# Reading a minibinder's interface with endoribonuclease L-PSP

The binder covers a helical stretch and neighbouring loops on endoribonuclease L-PSP from Actinomycetes, a surface that mixes nonpolar and charged side chains.

Target sequence: MAVTLVNPSGLPEVDVYRQVSVATGSKLIHVAGQVAWDADGKTIGEGDLTAQVEQCYLNVGTALAGVGASFADVVKLTVHVVDWTPDRMPELLEGIARASAKLGTTPIAPASLFGTAALDVPEHLVEVEATAVLD

Starting minibinder: SGKELRENEEELDFLTRYLKQLVGQMPEDAHRYFRLYLEARERGDAAEQERLLALIVEEAPDEVTRRISANLAAIMVRKVRAIARLR

This is the structural model for those sequences.
Amino acid sequence: MAVTLVNPSGLPEVDVYRQVSVATGSKLIHVAGQVAWDADGKTIGEGDLTAQVEQCYLNVGTALAGVGASFADVVKLTVHVVDWTPDRMPELLEGIARASAKLGTTPIAPASLFGTAALDVPEHLVEVEATAVLD
Amino acid sequence: SGKELRENEEELDFLTRYLKQLVGQMPEDAHRYFRLYLEARERGDAAEQERLLALIVEEAPDEVTRRISANLAAIMVRKVRAIARLR
Repeated sequence: MAVTLVNPSGLPEVDVYRQVSVATGSKLIHVAGQVAWDADGKTIGEGDLTAQVEQCYLNVGTALAGVGASFADVVKLTVHVVDWTPDRMPELLEGIARASAKLGTTPIAPASLFGTAALDVPEHLVEVEATAVLD
Repeated sequence: SGKELRENEEELDFLTRYLKQLVGQMPEDAHRYFRLYLEARERGDAAEQERLLALIVEEAPDEVTRRISANLAAIMVRKVRAIARLR
């Protein structure tokens, strides 16, 4: 088993992610930050954070599948949102929920969330990067 | 469609887990409303689900939690209604 998810005592239990991942394996996989675009580089969901979050997670899934991995192998997610405020958490979570339903798996690896002033172009509202481990 | 129903159910499941986290920061009445919400969800009572989500939002202890809870509840209500229509 490559990845074990742990909620150690002394930290809060959070249902939408786990506090720690412990992984063993010979392959360390880094997924470049995924923005909300299709295979042709066309922005998906312009002005729509939920749609862009969904697309970023689907794109991470596509990148992982391309090297024989899936979200089950992810040990860390990092999410960057342009002009983040806590009010937007439900929009973020809906996007993740949509992607999860389509992928058939719930991404509950340890996650970091950061606000940012800008990404590569103004149309991109969110960027998601992942690290995974395979045996 | 059956696929659309399954997707809405799974989306609502995920959002419900986050709501549980928010309820953990709220007074005891919100915990009771959340348990009743889960029961209403189990029996497919859409109207009761919507009522209980509104009651949970009213229990938020500060303005930030209230805004997050209200936005979350609005999204969840859309999914509750979609599920009811699809069944």

Binder helix 1 lies along target Leu93, Ile96, Ala97 and Ala101 and reaches the loop residues Asp15, Val16 and Thr106. Binder helix 4 covers target Pro86, Asp87, Pro90 and Glu94, ending near Arg98.

All structures and binding changes here are a computational model's predictions, not observations. Each trial makes two swaps in the binder and is compared with the working design, the best so far.

## 1. Phe14Tyr and Lys79Tyr

With the starting design as the baseline, Phe14Tyr and Lys79Tyr leave predicted affinity about the same. Tyr14 keeps the old ring's contacts with target Val16, Leu93, Ile96, Ala97 and Thr106. Tyr79 trades a salt bridge to target Glu94 for a hydrogen bond and removes a positive charge near target Arg98, effects that may cancel. Neither swap is kept.

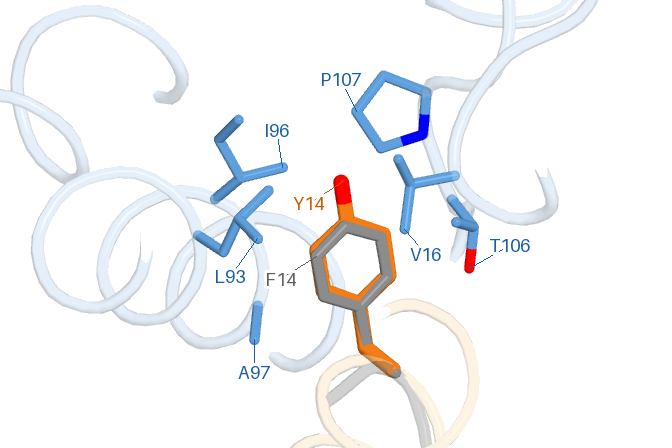
Phe14Tyr beside target Val16, Leu93 and Ile96, with the old side chain gray, the new one orange and target residues blue. The close-ups each come from a single predicted structure, whose polar contacts are dashed; a bond that most other predictions lack is treated as absent in the text.

## 2. Glu10Met and Val64Gln

If Glu10Met and Val64Gln are engineered in, the target is predicted to find the binder a tighter partner. Glu10 only grazes target Ala101, whereas Met10 rests against both Ala101 and Gly104. Gln64 likewise settles on target Pro86, which valine hardly reaches. Better packing at either site could explain the gain, and both swaps enter the working design.

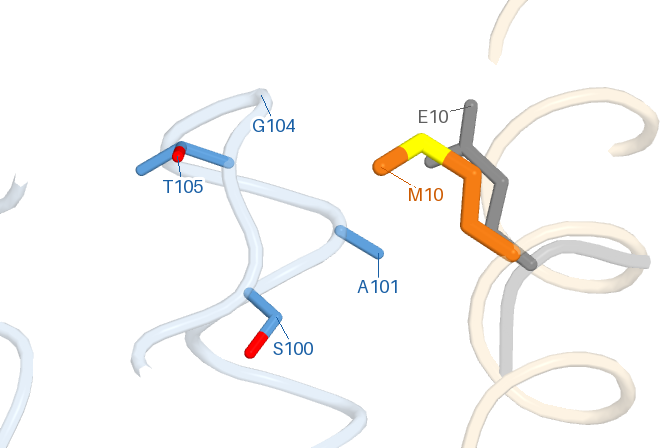
Glu10Met beside target Ala101 and Gly104.

## 3. Leu15Gln and Gln21Leu

With Leu15Gln and Gln21Leu installed, the design is expected to prove a far inferior binder. Beforehand, Leu15 sits against target Leu93, while Gln21 skims target Val14 and Asp15. The variant cannot be placed reliably, so its contacts are unknown. A polar amide beside the target's leucine is one plausible cost.

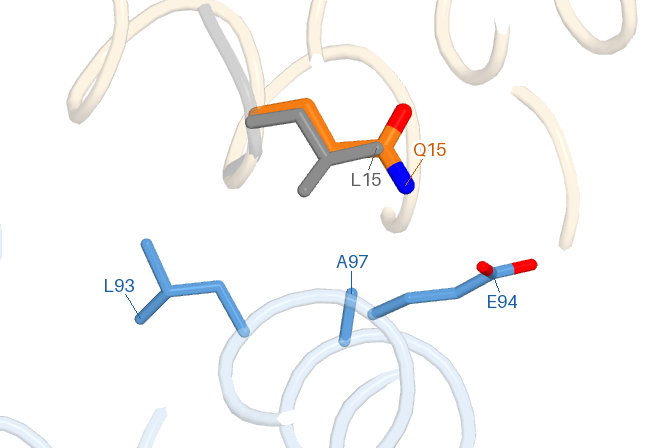
Leu15Gln near target Leu93, Glu94 and Ala97.

## 4. Arg17Lys and Leu72Val

Against the working design, Arg17Lys and Leu72Val lower predicted affinity. The smaller side chains keep their respective target partners, Asp15 and Pro90, but binder Lys79 loses its salt bridge to target Glu94. Helix 4 may sit a little differently, though neither swap can be singled out.

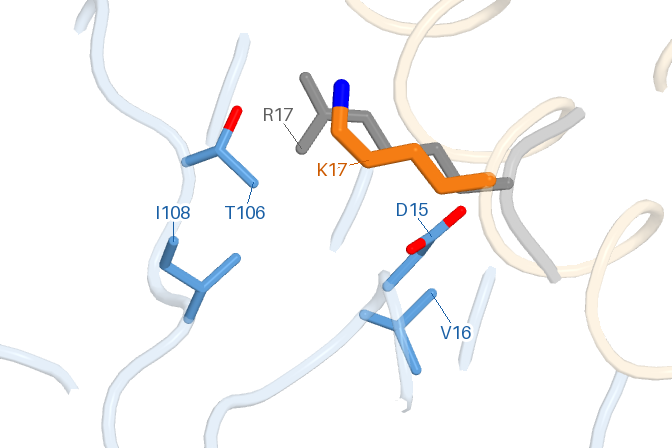
Arg17Lys beside target Asp15 and Val16.

## 5. Glu4Asp and Glu11Arg

Engineering in Glu4Asp and Glu11Arg gives the target a much looser partner, by prediction. Binder position 4 has no lasting contact in either form, and Arg11 lies against target Ala97 and Arg98 as glutamate does. The reversed charge probably repels Arg98, and binder Arg78 also loses its salt bridge to target Glu94.

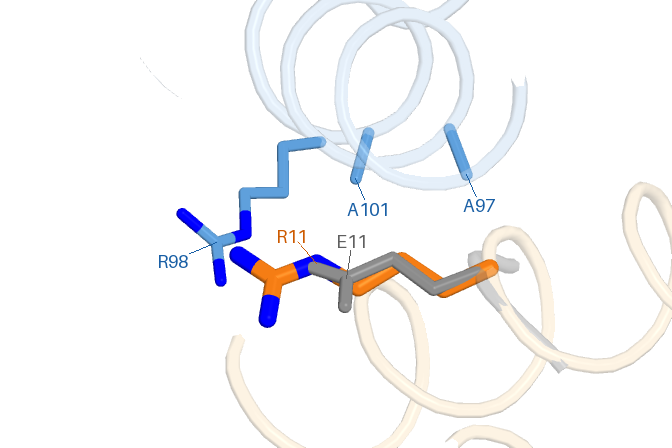
Glu11Arg beside target Ala97, Arg98 and Ala101.

## 6. Glu7Asp and Lys79Glu

With Glu7Asp and Lys79Glu in place, the model predicts an inferior binder. Asp7 retains the contact with target Ala101. At binder position 79, a salt bridge to target Glu94 gives way to two neighbouring negative charges. That repulsion may outweigh a new contact between binder Leu15 and target Ala97.

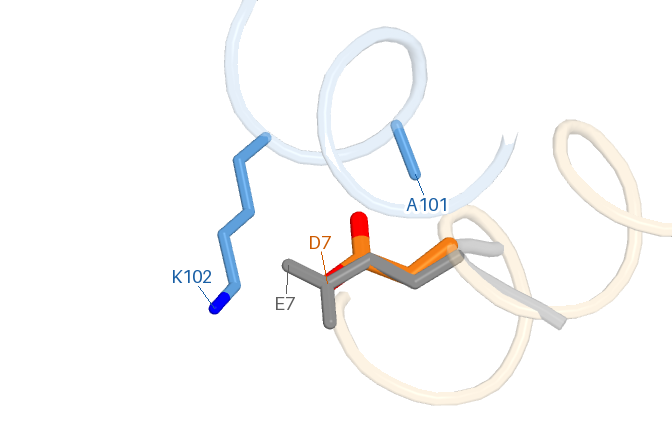
Glu7Asp near target Ala101 and Lys102.

## 7. Phe14Ser and Leu72Ile

Relative to the working design, Phe14Ser and Leu72Ile sharply lower computed affinity. Phe14 normally spans a largely nonpolar patch between the target's helix and loops, and Leu72 leans on target Pro90. No trustworthy bound arrangement emerges for the variant, but serine is presumably too small and polar to replace the ring.

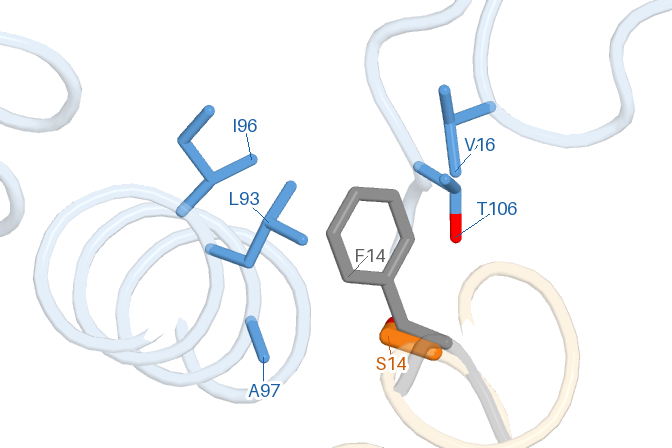
Phe14Ser among target Val16, Leu93, Ile96 and Thr106.

## 8. Glu7Asn and Ile68Leu

If Glu7Asn and Ile68Leu are introduced, the target is expected to find a looser partner. Asn7 still meets target Ala101. Leu68 keeps target Pro90 but exchanges Pro86 for Asp87, and binder Gln64 loses Pro86 too. Uncovering that proline may be the cost, which suggests that even isomers can fit differently.

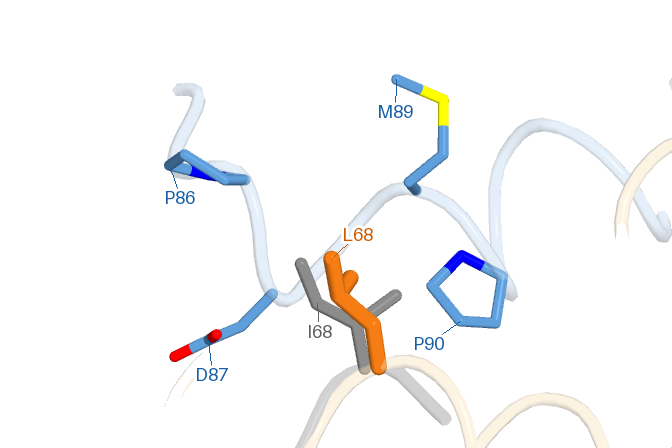
Ile68Leu beside target Pro86, Asp87 and Pro90.

## 9. Glu11Ile and Phe14Pro

Carrying Glu11Ile and Phe14Pro, the design is modelled as a far inferior binder. It shifts on the target: position 11 lets go of target Ala97 and Arg98, Pro14 misses target Val16 and Leu93, and binder Glu7 and Met10 lose their packing. Proline lacks a backbone amide hydrogen and likely disturbs helix 1, despite new contacts from binder Leu15 and Arg17.

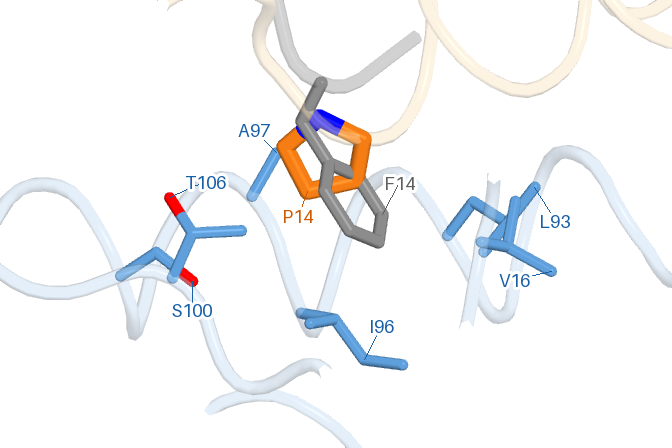
Phe14Pro near target Ile96, Ala97 and Thr106.

## 10. Glu11Ile and Lys79Tyr

With the working design as the baseline, Glu11Ile and Lys79Tyr raise predicted affinity. Ile11 adds target Ala101 to Ala97 and Arg98, a sensible nonpolar match for two alanines. Tyr79 replaces lysine's salt bridge and nearby repulsion with hydrogen bonds to target Glu94 and Arg98, although binder Met10 slips off target Gly104.

Both swaps are kept. Each has appeared in a pair that brought no gain, so a pair's result is no verdict on either member.

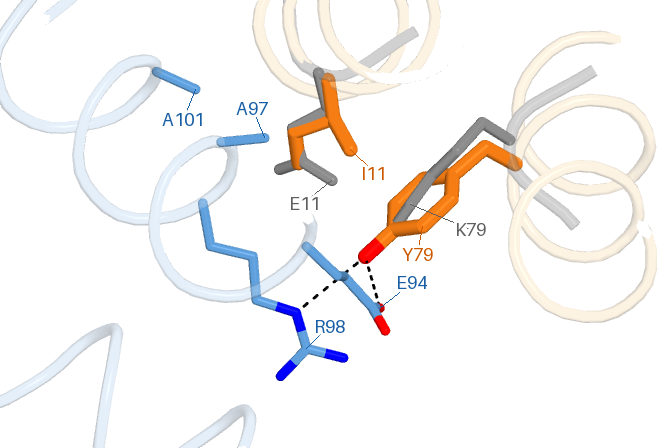
Glu11Ile and Lys79Tyr with target Glu94, Ala97, Arg98 and Ala101.

## 11. Phe14Ile and Leu15Asn

Building in Phe14Ile and Leu15Asn yields a far looser predicted partner. Of the ring's broad footprint, Ile14 retains only target Ala97, and Asn15 merely brushes the target Leu93 that leucine covers. Binder Met10 picks up target Ser100 and Thr105, apparently too little to offset the loss of central packing.

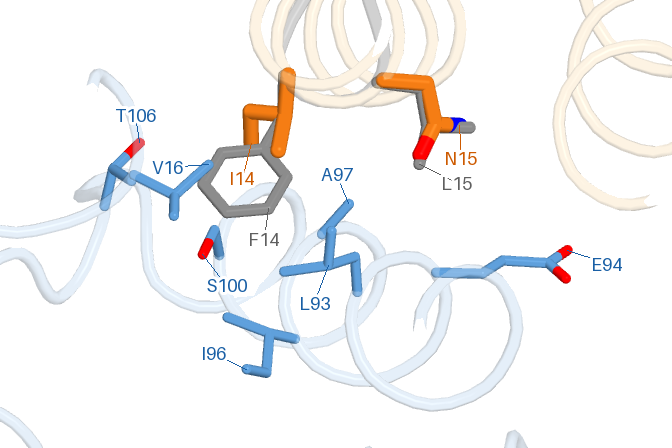
Phe14Ile and Leu15Asn near target Val16, Leu93 and Ala97.

## 12. Glu7Asp and Ile11His

With Glu7Asp and Ile11His installed, the binder is predicted to prove greatly inferior. Asp7 stays on target Ala101, but His11 loses it, and binder Tyr79 loses its hydrogen bond to target Arg98. The flat, more polar imidazole may suit this spot poorly, although Asp7 could share the blame.

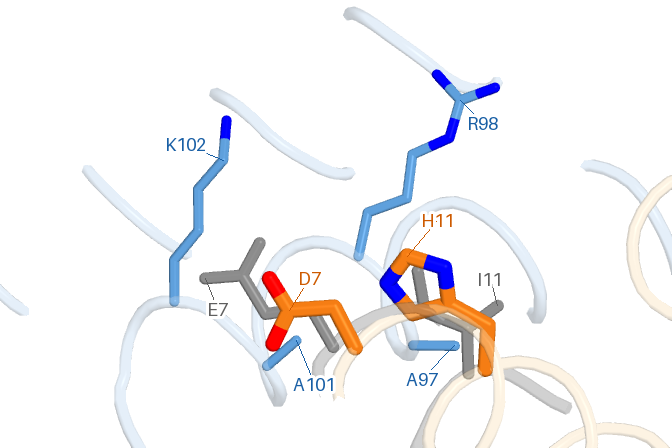
Ile11His and Glu7Asp beside target Ala97, Arg98 and Ala101.

## 13. Tyr18Leu and Ile75Asn

Compared with the working design, Tyr18Leu and Ile75Asn greatly reduce modelled affinity. Tyr18 ordinarily covers target Met89 and Leu93, and Ile75 covers target Pro90 and Glu94. The variant's placement is too uncertain to interpret, but losing an aromatic ring and adding an amide could weaken the grip of both helices.

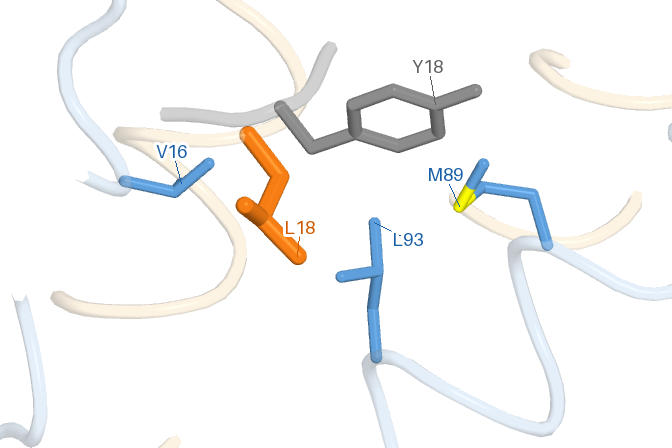
Tyr18Leu near target Val16, Met89 and Leu93.

## 14. Gln21Phe and Gln64Met

If Gln21Phe and Gln64Met are engineered in, the target is expected to find a tighter partner. Phe21 rests on target Val14, where glutamine only skirts the loop, and Met64 keeps target Pro86 with a less polar side chain. Binder Tyr18 now reaches Val14 as well, and binder Arg17 hydrogen-bonds to the backbone of target Asp15. Closer engagement of this loop may explain the gain. Both swaps are carried forward.

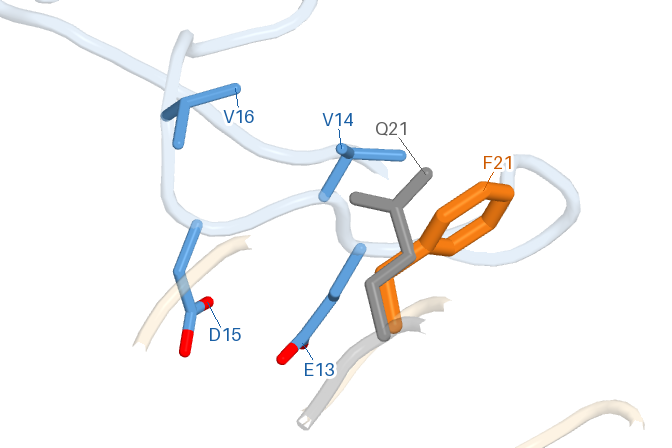
Gln21Phe beside target Val14, Asp15 and Val16.

## 15. Phe14Asn and Ile68Gln

With Phe14Asn and Ile68Gln, the design is computed to be a much poorer binder. Asn14 touches target Ala97 and hydrogen-bonds to Thr106, but abandons Val16, Leu93 and Ile96. Gln68 trades packing against target Pro86, Asp87 and Pro90 for a hydrogen bond to the Pro86 backbone. These bonds seem a poor return for the nonpolar surface left uncovered.

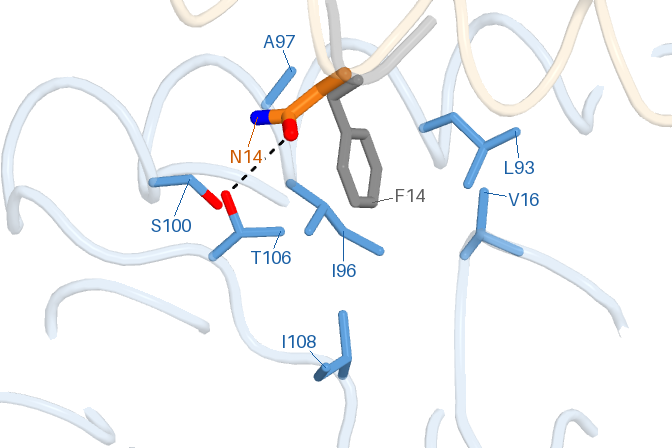
Phe14Asn among target Leu93, Ala97 and Thr106.

## 16. Phe14Asn and Arg17Phe

Against the working design, Phe14Asn and Arg17Phe steeply lower predicted affinity. Asn14 again holds only target Ala97 and Thr106. Phe17 lies against target Asp15 but cannot make arginine's hydrogen bond to its backbone. A ring one helical turn away apparently cannot stand in for Phe14.

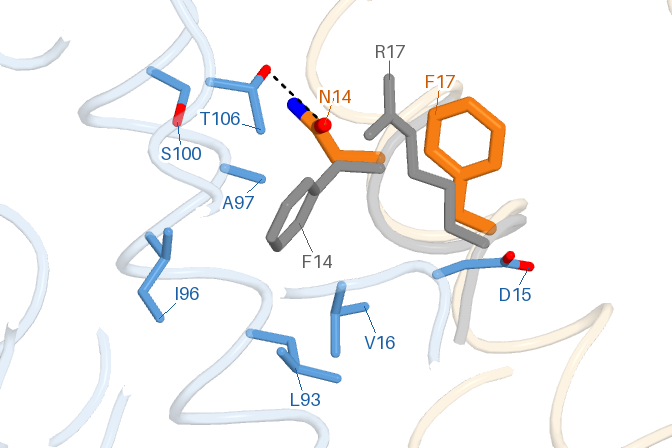
Phe14Asn and Arg17Phe near target Asp15, Ala97 and Thr106.

## 17. Phe14Leu and Ile75Val

Introducing Phe14Leu and Ile75Val makes the binder a looser partner in the model. Leu14 keeps target Leu93 and Ala97 but misses Val16, Ile96 and Thr106, while Val75 keeps target Glu94 and loses Pro90. Both replacements are nonpolar, so size and shape probably matter as well.

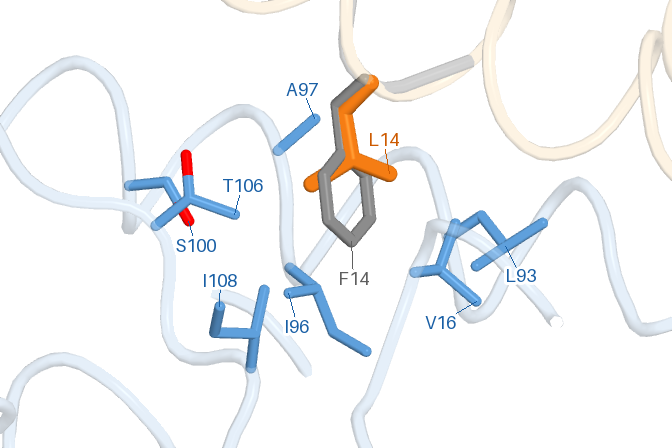
Phe14Leu among target Val16, Leu93 and Ala97.

## 18. Phe14Met and Ile68His

With Phe14Met and Ile68His installed, the binder is expected to prove far inferior. Met14 gains target Ser100 but loses Val16 and Leu93. His68 hydrogen-bonds to the backbone of target Pro86 but leaves Pro90. Binder Arg17 and Tyr18 also lose their recent gains on the loop, so several losses may add up.

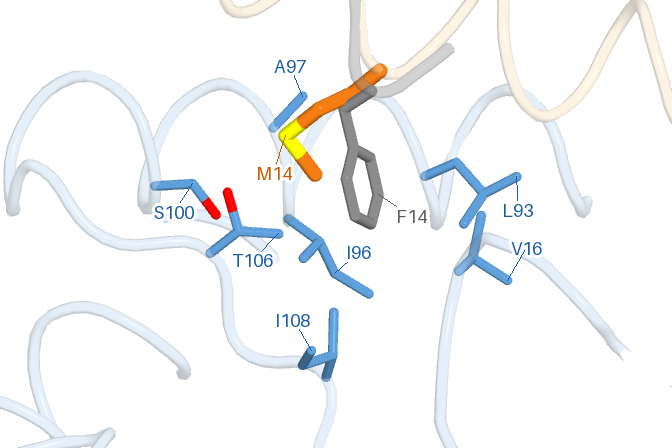
Phe14Met near target Ile96, Ala97, Ser100 and Thr106.

## 19. Phe21Val and Leu72Phe

Taking the working design as the baseline, Phe21Val and Leu72Phe lower predicted affinity. Phe72 adds target Leu93 to Pro90, but Val21 scarcely reaches target Val14. Binder Tyr18 also leaves Val14, and binder Arg17 loses its hydrogen bond to target Asp15. The weaker hold on the loop may outweigh the added packing.

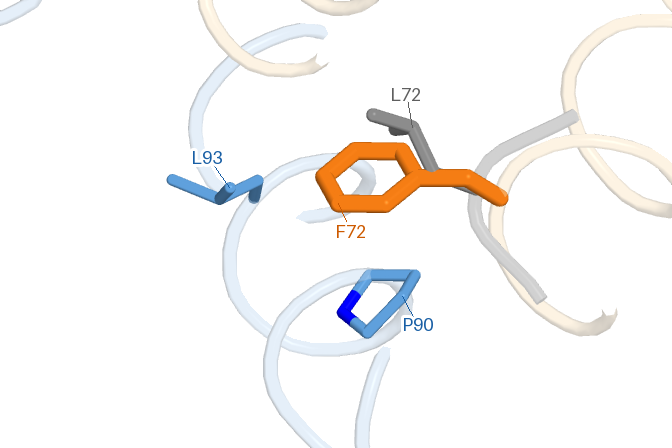
Leu72Phe beside target Pro90 and Leu93.

## The resulting design

The best design overall comes from trial 14 and is predicted to bind far better than the start. It carries Glu10Met, Glu11Ile, Gln21Phe, Val64Met (by way of glutamine) and Lys79Tyr.

Final sequence: SGKELRENEMILDFLTRYLKFLVGQMPEDAHRYFRLYLEARERGDAAEQERLLALIVEEAPDEMTRRISANLAAIMVRYVRAIARLR

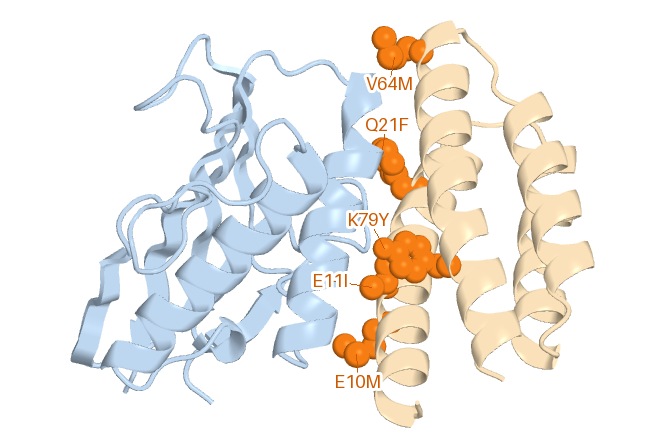
The final complex, with the target pale blue, the binder pale orange and side chains that differ from the start as orange spheres.

## What this target wants

Because the swaps come in pairs, preferences at single positions are inferences. On binder helix 1, the predictions favor an aromatic ring at position 14, spanning target Val16, Leu93, Ile96, Ala97 and Thr106. Of the replacements tried, only tyrosine preserves that footprint. Leu15 and Tyr18 complete this core. Around it, the predictions favor nonpolar Met10 and Ile11 over target Ala101, Phe21 on target Val14, and Arg17 as a hydrogen-bond donor to the backbone of target Asp15.

On helix 4, they favor nonpolar side chains shaped to cover target Pro86 and Pro90: Met64, Ile68, Leu72 and Ile75. Polar links sit alongside, from Asn71 to the backbone of target Asp87 and from Arg78 and Tyr79 to target Glu94.

They disfavor nonaromatic residues at binder position 14, smaller or polar replacements in the nonpolar core, and like charges facing target Glu94 or Arg98.